# Walking an antibody Fv across a bacterial DUF2283 domain

The target is a bacterial DUF2283 domain-containing protein, a member of a family whose function is unknown. The binder is an antibody Fv with a heavy chain (HC) and a light chain (LC). Residues marked HC or LC are the binder's, and all others are the target's. Numbering is sequential along each chain shown.

Target sequence: MNEITLTIHADEGHGWLYITNEQMVEYGLSKDDFSKFSYYDDEGVYAEEDVDASKVIDAVTNKGISIAFEEIAVEGLSPIRELKRTGS

Starting design: VH: QVQLVQSGAEVRKPGASVTVSCKTSGYTFTDHDIVWVRQAPGQGLEWMGVIRRFYPIQYFAQKFKGRVTLTRDTSTSTVFMELSSLRSDDTAIYYCARTEFVVVGGFIHNVILFWGQGTLVTVSS VL: DIVMTQSPLSLPVTPGEAASISCRSSQSIRSNNGVNVLDWYLQKPGQSPQLLIYLASNRFTGVPHRFSGSGSGTEFTLKISRVEAEDVGVYYCMQGLGKHTFGQGTKVEIK

The starting design could not be placed on the target with any confidence, so its contacts cannot be described. It was the first parent, and a variant replaced the parent only if it ranked better. Structures and binding effects alike were computed, never measured, so however plausible they seem, they remain predictions.

## 1. HC Y59->G

The substitution HC Y59->G removed a large aromatic side chain from CDR-H2. The variant was inferior to the parent by the score, and the starting design stayed. Neither version had a reliable modelled pose, so no contact explains the result. All that is certain is that glycine has no side chain with which to replace what tyrosine could offer.

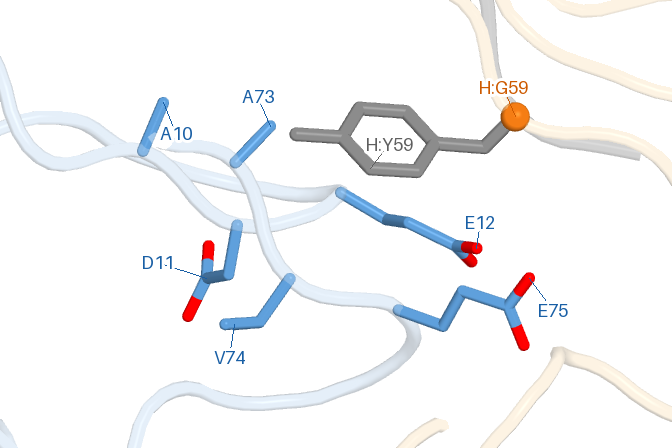
Close-up of HC Y59->G near D11, E12 and V74, with the old side chain gray, the new one orange and the target's residues blue. Each close-up shows one of several predicted models, with close polar atoms joined by dashes; the description keeps to bonds found in a majority of the models.

## 2. LC N32->I

In CDR-L1, LC N32->I exchanged a polar side chain for a greasy one. It was predicted to be harmless: the variant ranked about level with the parent, which was kept. The modelled isoleucine lay against the target's E82. A greasy side chain gains little from a charged neighbor, which may be why nothing improved.

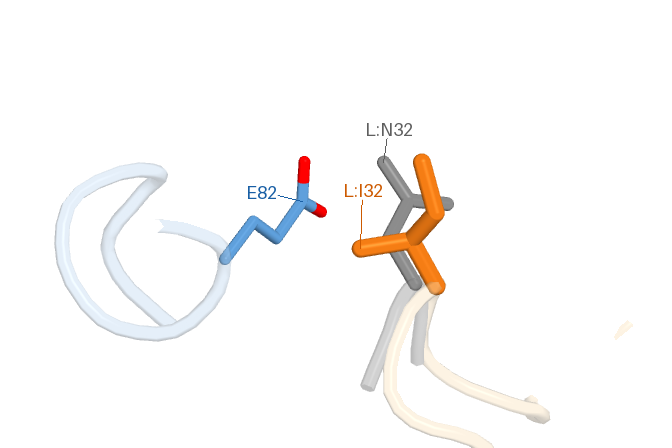
Close-up of LC N32->I beside the target's E82.

## 3. HC G106->D / HC I108->V / LC G98->N

Two substitutions fell in CDR-H3, HC G106->D and HC I108->V, and one in CDR-L3, LC G98->N. The predicted effect was positive, and this variant became the parent. The parent's contacts had been unclear. In the new model, HC D106 formed salt bridges with the target's K36 and R85, HC V108 lay against H14 and F37, and LC N98 rested on G76. An acid facing two basic residues is a good charge match and may have contributed, but the three changes were not separated.

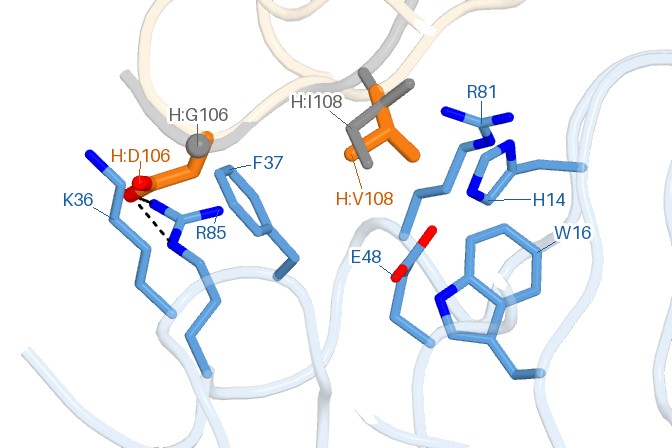
Close-up of HC G106->D and HC I108->V, with K36, R85, H14 and F37 among the target residues drawn.

## 4. HC R52->Y / HC Y59->V / HC F107->Y

This variant combined HC R52->Y and HC Y59->V in CDR-H2 with HC F107->Y in CDR-H3. It was far inferior by the score, and the parent stayed. In the parent, HC R52 paired with the target's E49 and hydrogen-bonded to the backbone of D11, HC Y59 hydrogen-bonded to the backbone of D11 and V74, and HC F107 packed against L77 and R81. The variant had no reliable pose. Losing arginine's positive charge beside an acidic residue probably hurt, though the blame cannot be divided among the three.

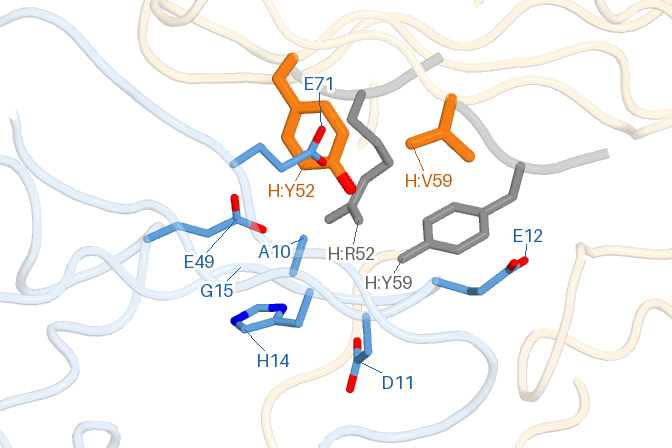
Close-up of HC R52->Y and HC Y59->V, with D11, H14 and E49 among the target residues drawn.

## 5. HC D31->A

HC D31->A replaced an acidic side chain in CDR-H1 with a small neutral one. Predicted affinity rose, and the variant became the parent. Before and after, position 31 made only marginal contact with the target's D50. Since both residues were acidic, removing one negative charge may have eased a mild repulsion, but the contacts themselves show little.

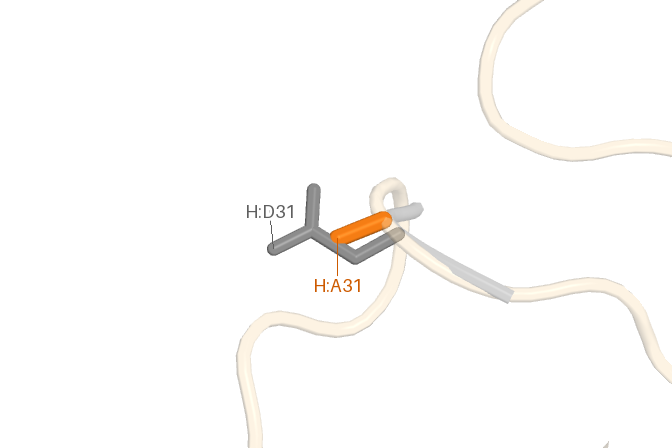
Close-up of HC D31->A, where no target residue was close enough to be drawn.

## 6. HC V103->I

HC V103->I added a single carbon to a CDR-H3 side chain. The substitution was predicted to be strongly harmful, and the parent was retained. Valine and isoleucine both packed against the target's F37. Elsewhere, HC F101 lost its contact with H14 while HC R52 gained one. The extra bulk may have been hard to fit, but the listed contacts do not account for so large a drop.

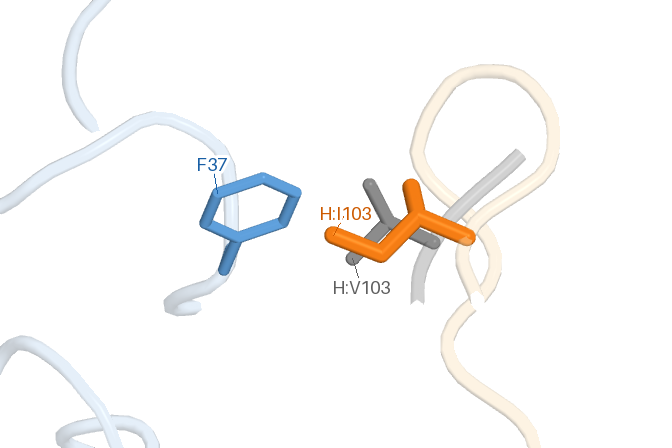
Close-up of HC V103->I against the target's F37.

## 7. HC N110->H

HC N110->H put a larger, aromatic side chain in CDR-H3. Predicted affinity fell sharply, and the parent stayed. Asparagine had hydrogen-bonded to the target's H14 and to the backbone of G13. Histidine kept both bonds, added one to D50, and packed against H14 and E49. Yet HC I57 lost A73, HC F101 lost H14 and HC F107 lost L77. The larger ring may have gained its local contacts at the expense of greasy packing elsewhere.

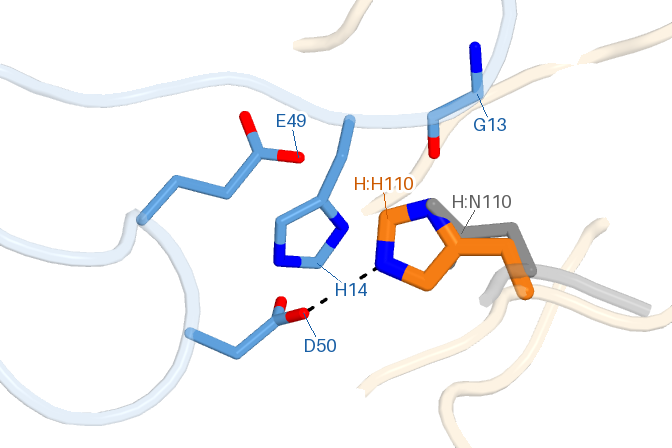
Close-up of HC N110->H near the target's G13, H14, E49 and D50.

## 8. HC F54->L

HC F54->L swapped an aromatic ring in CDR-H2 for a smaller, branched greasy side chain. The variant was far inferior to the parent, which remained in place. HC F54 had packed against the target's I8 and F69, whereas the leucine version had no reliable pose. Leucine is greasy too, so the likelier loss is the ring's size and flat face.

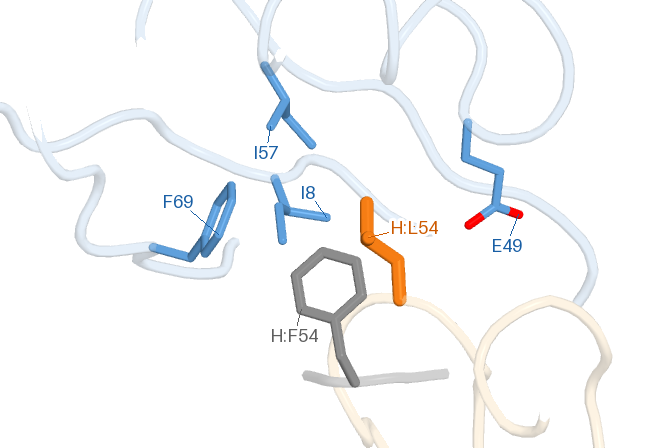
Close-up of HC F54->L, with the target's I8 and F69 among the residues drawn.

## 9. LC S31->M / LC L97->F

Two light-chain substitutions came together, LC S31->M in CDR-L1 and LC L97->F in CDR-L3. Their joint predicted effect was strongly negative, so the parent was kept. LC L97 had packed against the target's L77, which LC S31 only grazed. The variant had no reliable pose. Both new side chains are bulkier and may have crowded this edge, but neither was tested alone.

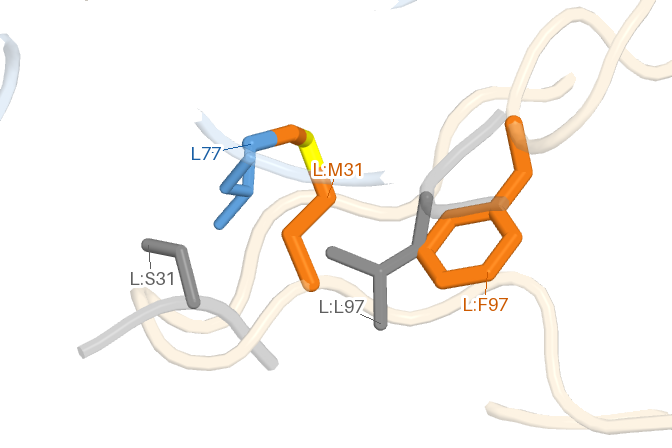
Close-up of LC S31->M and LC L97->F near the target's L77.

## 10. HC F54->Y / LC N98->A

HC F54->Y added a hydroxyl to the CDR-H2 ring, and LC N98->A shortened a CDR-L3 side chain. Together they were predicted to be very harmful, and the parent stayed. HC Y54 left the target's I8 and F69, packed against S54 and I57 instead, and hydrogen-bonded to the backbone of E49. LC A98 lost G76. A polar hydroxyl probably suits a greasy site poorly, but the alanine may share the blame.

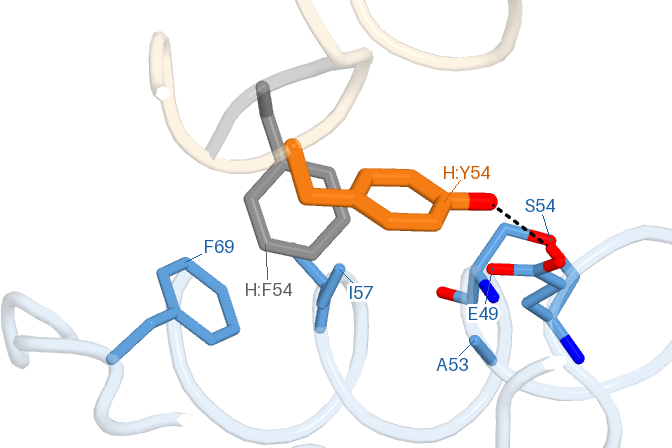
Close-up of HC F54->Y, with the old binder laid onto the new pose and the target's E49, I57 and F69 among the residues drawn.

## 11. LC N98->L

LC N98->L exchanged a polar CDR-L3 side chain for a greasy one. The variant was far superior by the score and became the parent. Asparagine had touched only the target's G76, while leucine packed against both G76 and L77. Greasy against greasy is a natural match and may explain much of the gain. The rest of the interface shifted as well: HC Y59 gained a hydrogen bond to the backbone of A10, while HC R52 lost its salt bridge with E49.

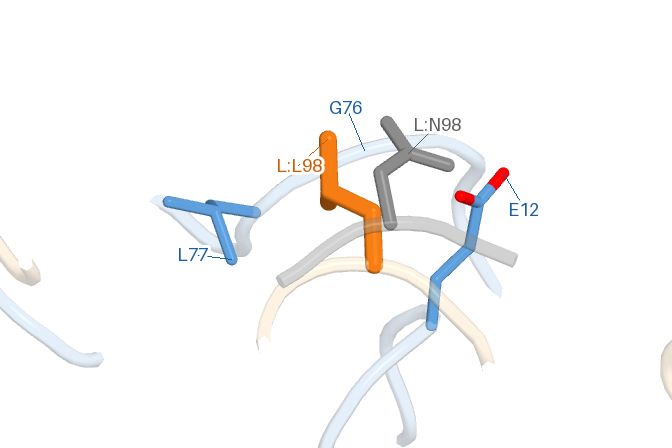
Close-up of LC N98->L, with the old binder laid onto the new pose and the target's E12, G76 and L77 drawn.

## 12. HC Y59->S

HC Y59->S kept a hydroxyl at this CDR-H2 position but removed the ring. The variant was inferior by the score, and the parent stayed. Tyrosine had hydrogen-bonded to the backbone of the target's A10, D11 and V74 and packed against D11 and E12. Serine held no lasting contact. It is probably too short to replace tyrosine, and a regained salt bridge between HC R52 and E49 did not make up the difference.

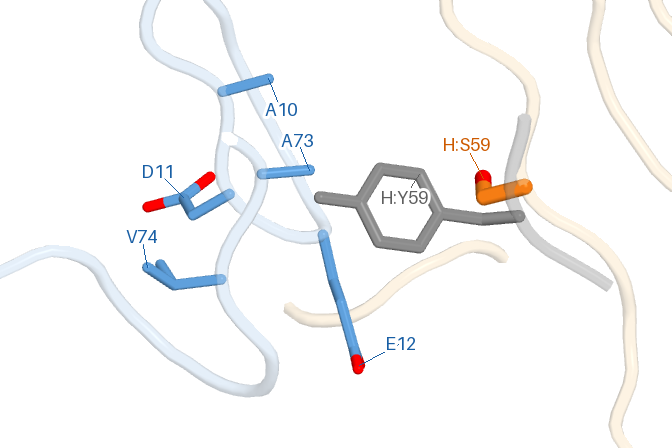
Close-up of HC Y59->S, with the target's A10, D11, E12 and V74 among the residues drawn.

## 13. HC I57->V / HC N110->H

HC I57->V trimmed a greasy CDR-H2 side chain, and HC N110->H returned to a CDR-H3 change already tried alone. Together they were predicted to be helpful, and the variant became the parent. HC V57 kept all of isoleucine's contacts with the target's A10, E71 and A73. HC H110 kept the hydrogen bond to D50 and added packing against H14, which may have helped. The same histidine had scored badly on an earlier parent, so its value seems to depend on its surroundings.

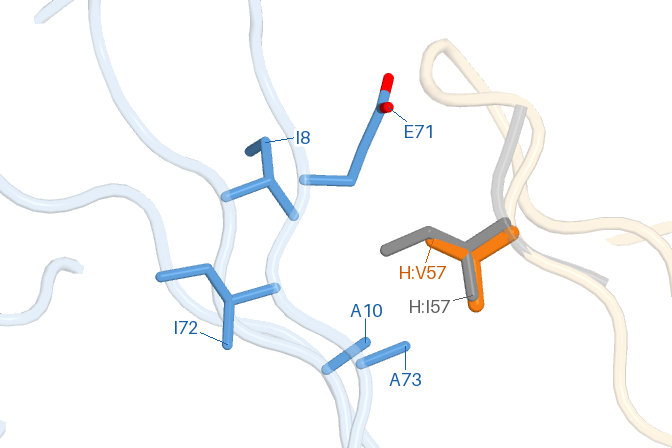
Close-up of HC I57->V, with the target's A10, E71 and A73 among the residues drawn.

## 14. HC R53->K / LC I29->L / LC L97->Y

This variant joined HC R53->K in CDR-H2 with LC I29->L in CDR-L1 and LC L97->Y in CDR-L3. The set was predicted to be neutral, and the parent was kept. HC K53 held the salt bridges with the target's E49 and D50 but lost a hydrogen bond to the backbone of E49. LC Y97 still packed against L77, and position 29 had no steady contact either way. Keeping the positive charge probably preserved most of what HC R53 did.

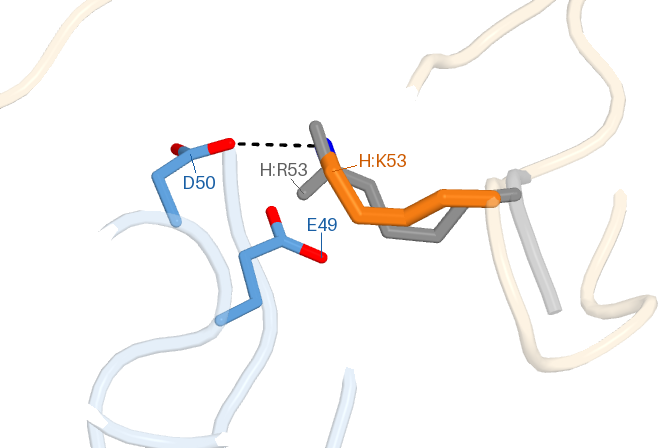
Close-up of HC R53->K near the target's E49 and D50.

## 15. HC F54->L

HC F54->L was tried again, now on the improved parent. It was once more far inferior, and the parent stayed. This time the pose was readable: leucine still packed against the target's I8 but no longer reached F69. HC R52 also lost hydrogen bonds to the backbone of E12 and H14, though it gained a salt bridge with E49. The smaller side chain probably fills this greasy site less well.

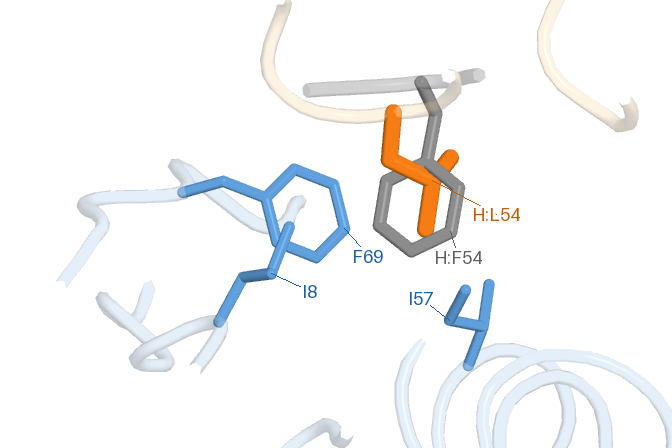
Close-up of HC F54->L near the target's I8, I57 and F69.

## 16. HC R52->K / HC V57->D / LC L98->I

Two CDR-H2 substitutions, HC R52->K and HC V57->D, were joined by LC L98->I in CDR-L3. Predicted affinity fell steeply, and the parent was retained. HC K52 gave up arginine's hydrogen bonds to the backbone of D11, E12 and H14 for a salt bridge with E49. HC D57 lost A10 and A73 and sat near the acidic E71, while LC I98 lost L77. An acid beside another acid is a likely source of harm, but the three effects were not separated.

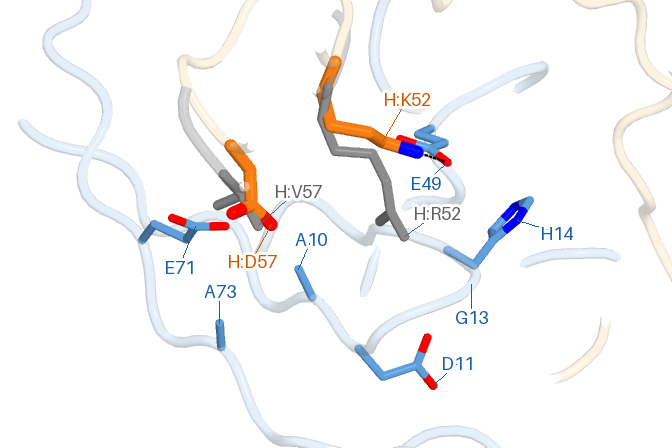
Close-up of HC R52->K and HC V57->D, with the target's D11, H14, E49 and E71 among the residues drawn.

## The best design

The variant from section 13 ranked best overall, far above the starting design, and its modelled interface was confident. It carries HC D31->A, HC I57->V, HC G106->D, HC I108->V, HC N110->H and LC G98->L.

Best design: VH: QVQLVQSGAEVRKPGASVTVSCKTSGYTFTAHDIVWVRQAPGQGLEWMGVIRRFYPVQYFAQKFKGRVTLTRDTSTSTVFMELSSLRSDDTAIYYCARTEFVVVGDFVHHVILFWGQGTLVTVSS VL: DIVMTQSPLSLPVTPGEAASISCRSSQSIRSNNGVNVLDWYLQKPGQSPQLLIYLASNRFTGVPHRFSGSGSGTEFTLKISRVEAEDVGVYYCMQGLLKHTFGQGTKVEIK

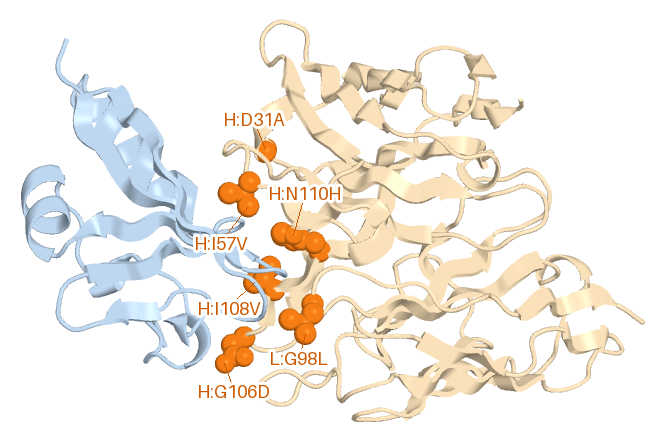
The whole complex, with the target pale blue, the binder pale orange, and the side chains that differ from the start shown as orange spheres.

## What this target wants from a binder

The predictions favor a CDR-H2 that combines greasy and polar contacts. HC 54 wants phenylalanine against I8 and F69: leucine failed twice on its own, and tyrosine failed in company. HC 59 wants tyrosine, whose ring and backbone hydrogen bonds neither glycine nor serine replaced. HC 57 suits a modest greasy side chain, and aspartate near E71 looks unwise, though it was tested only in a group.

Positive charge belongs opposite E49 and D50. Arginine or lysine seems to serve at HC 53, while HC 52 appears to prefer arginine, with the doubt that its replacements always came with other changes.

In CDR-H3, valine at HC 103 should be left alone. Aspartate at HC 106 matches the basic K36 and R85, though its benefit was never isolated. Histidine at HC 110 is best treated as dependent on context.

On the light chain, leucine at LC 98 is the clearest gain, covering G76 and L77. LC 97 also needs a side chain that packs against L77. Above all, the predictions advise against shrinking the aromatic residues of CDR-H2 or adding acids beside the target's own.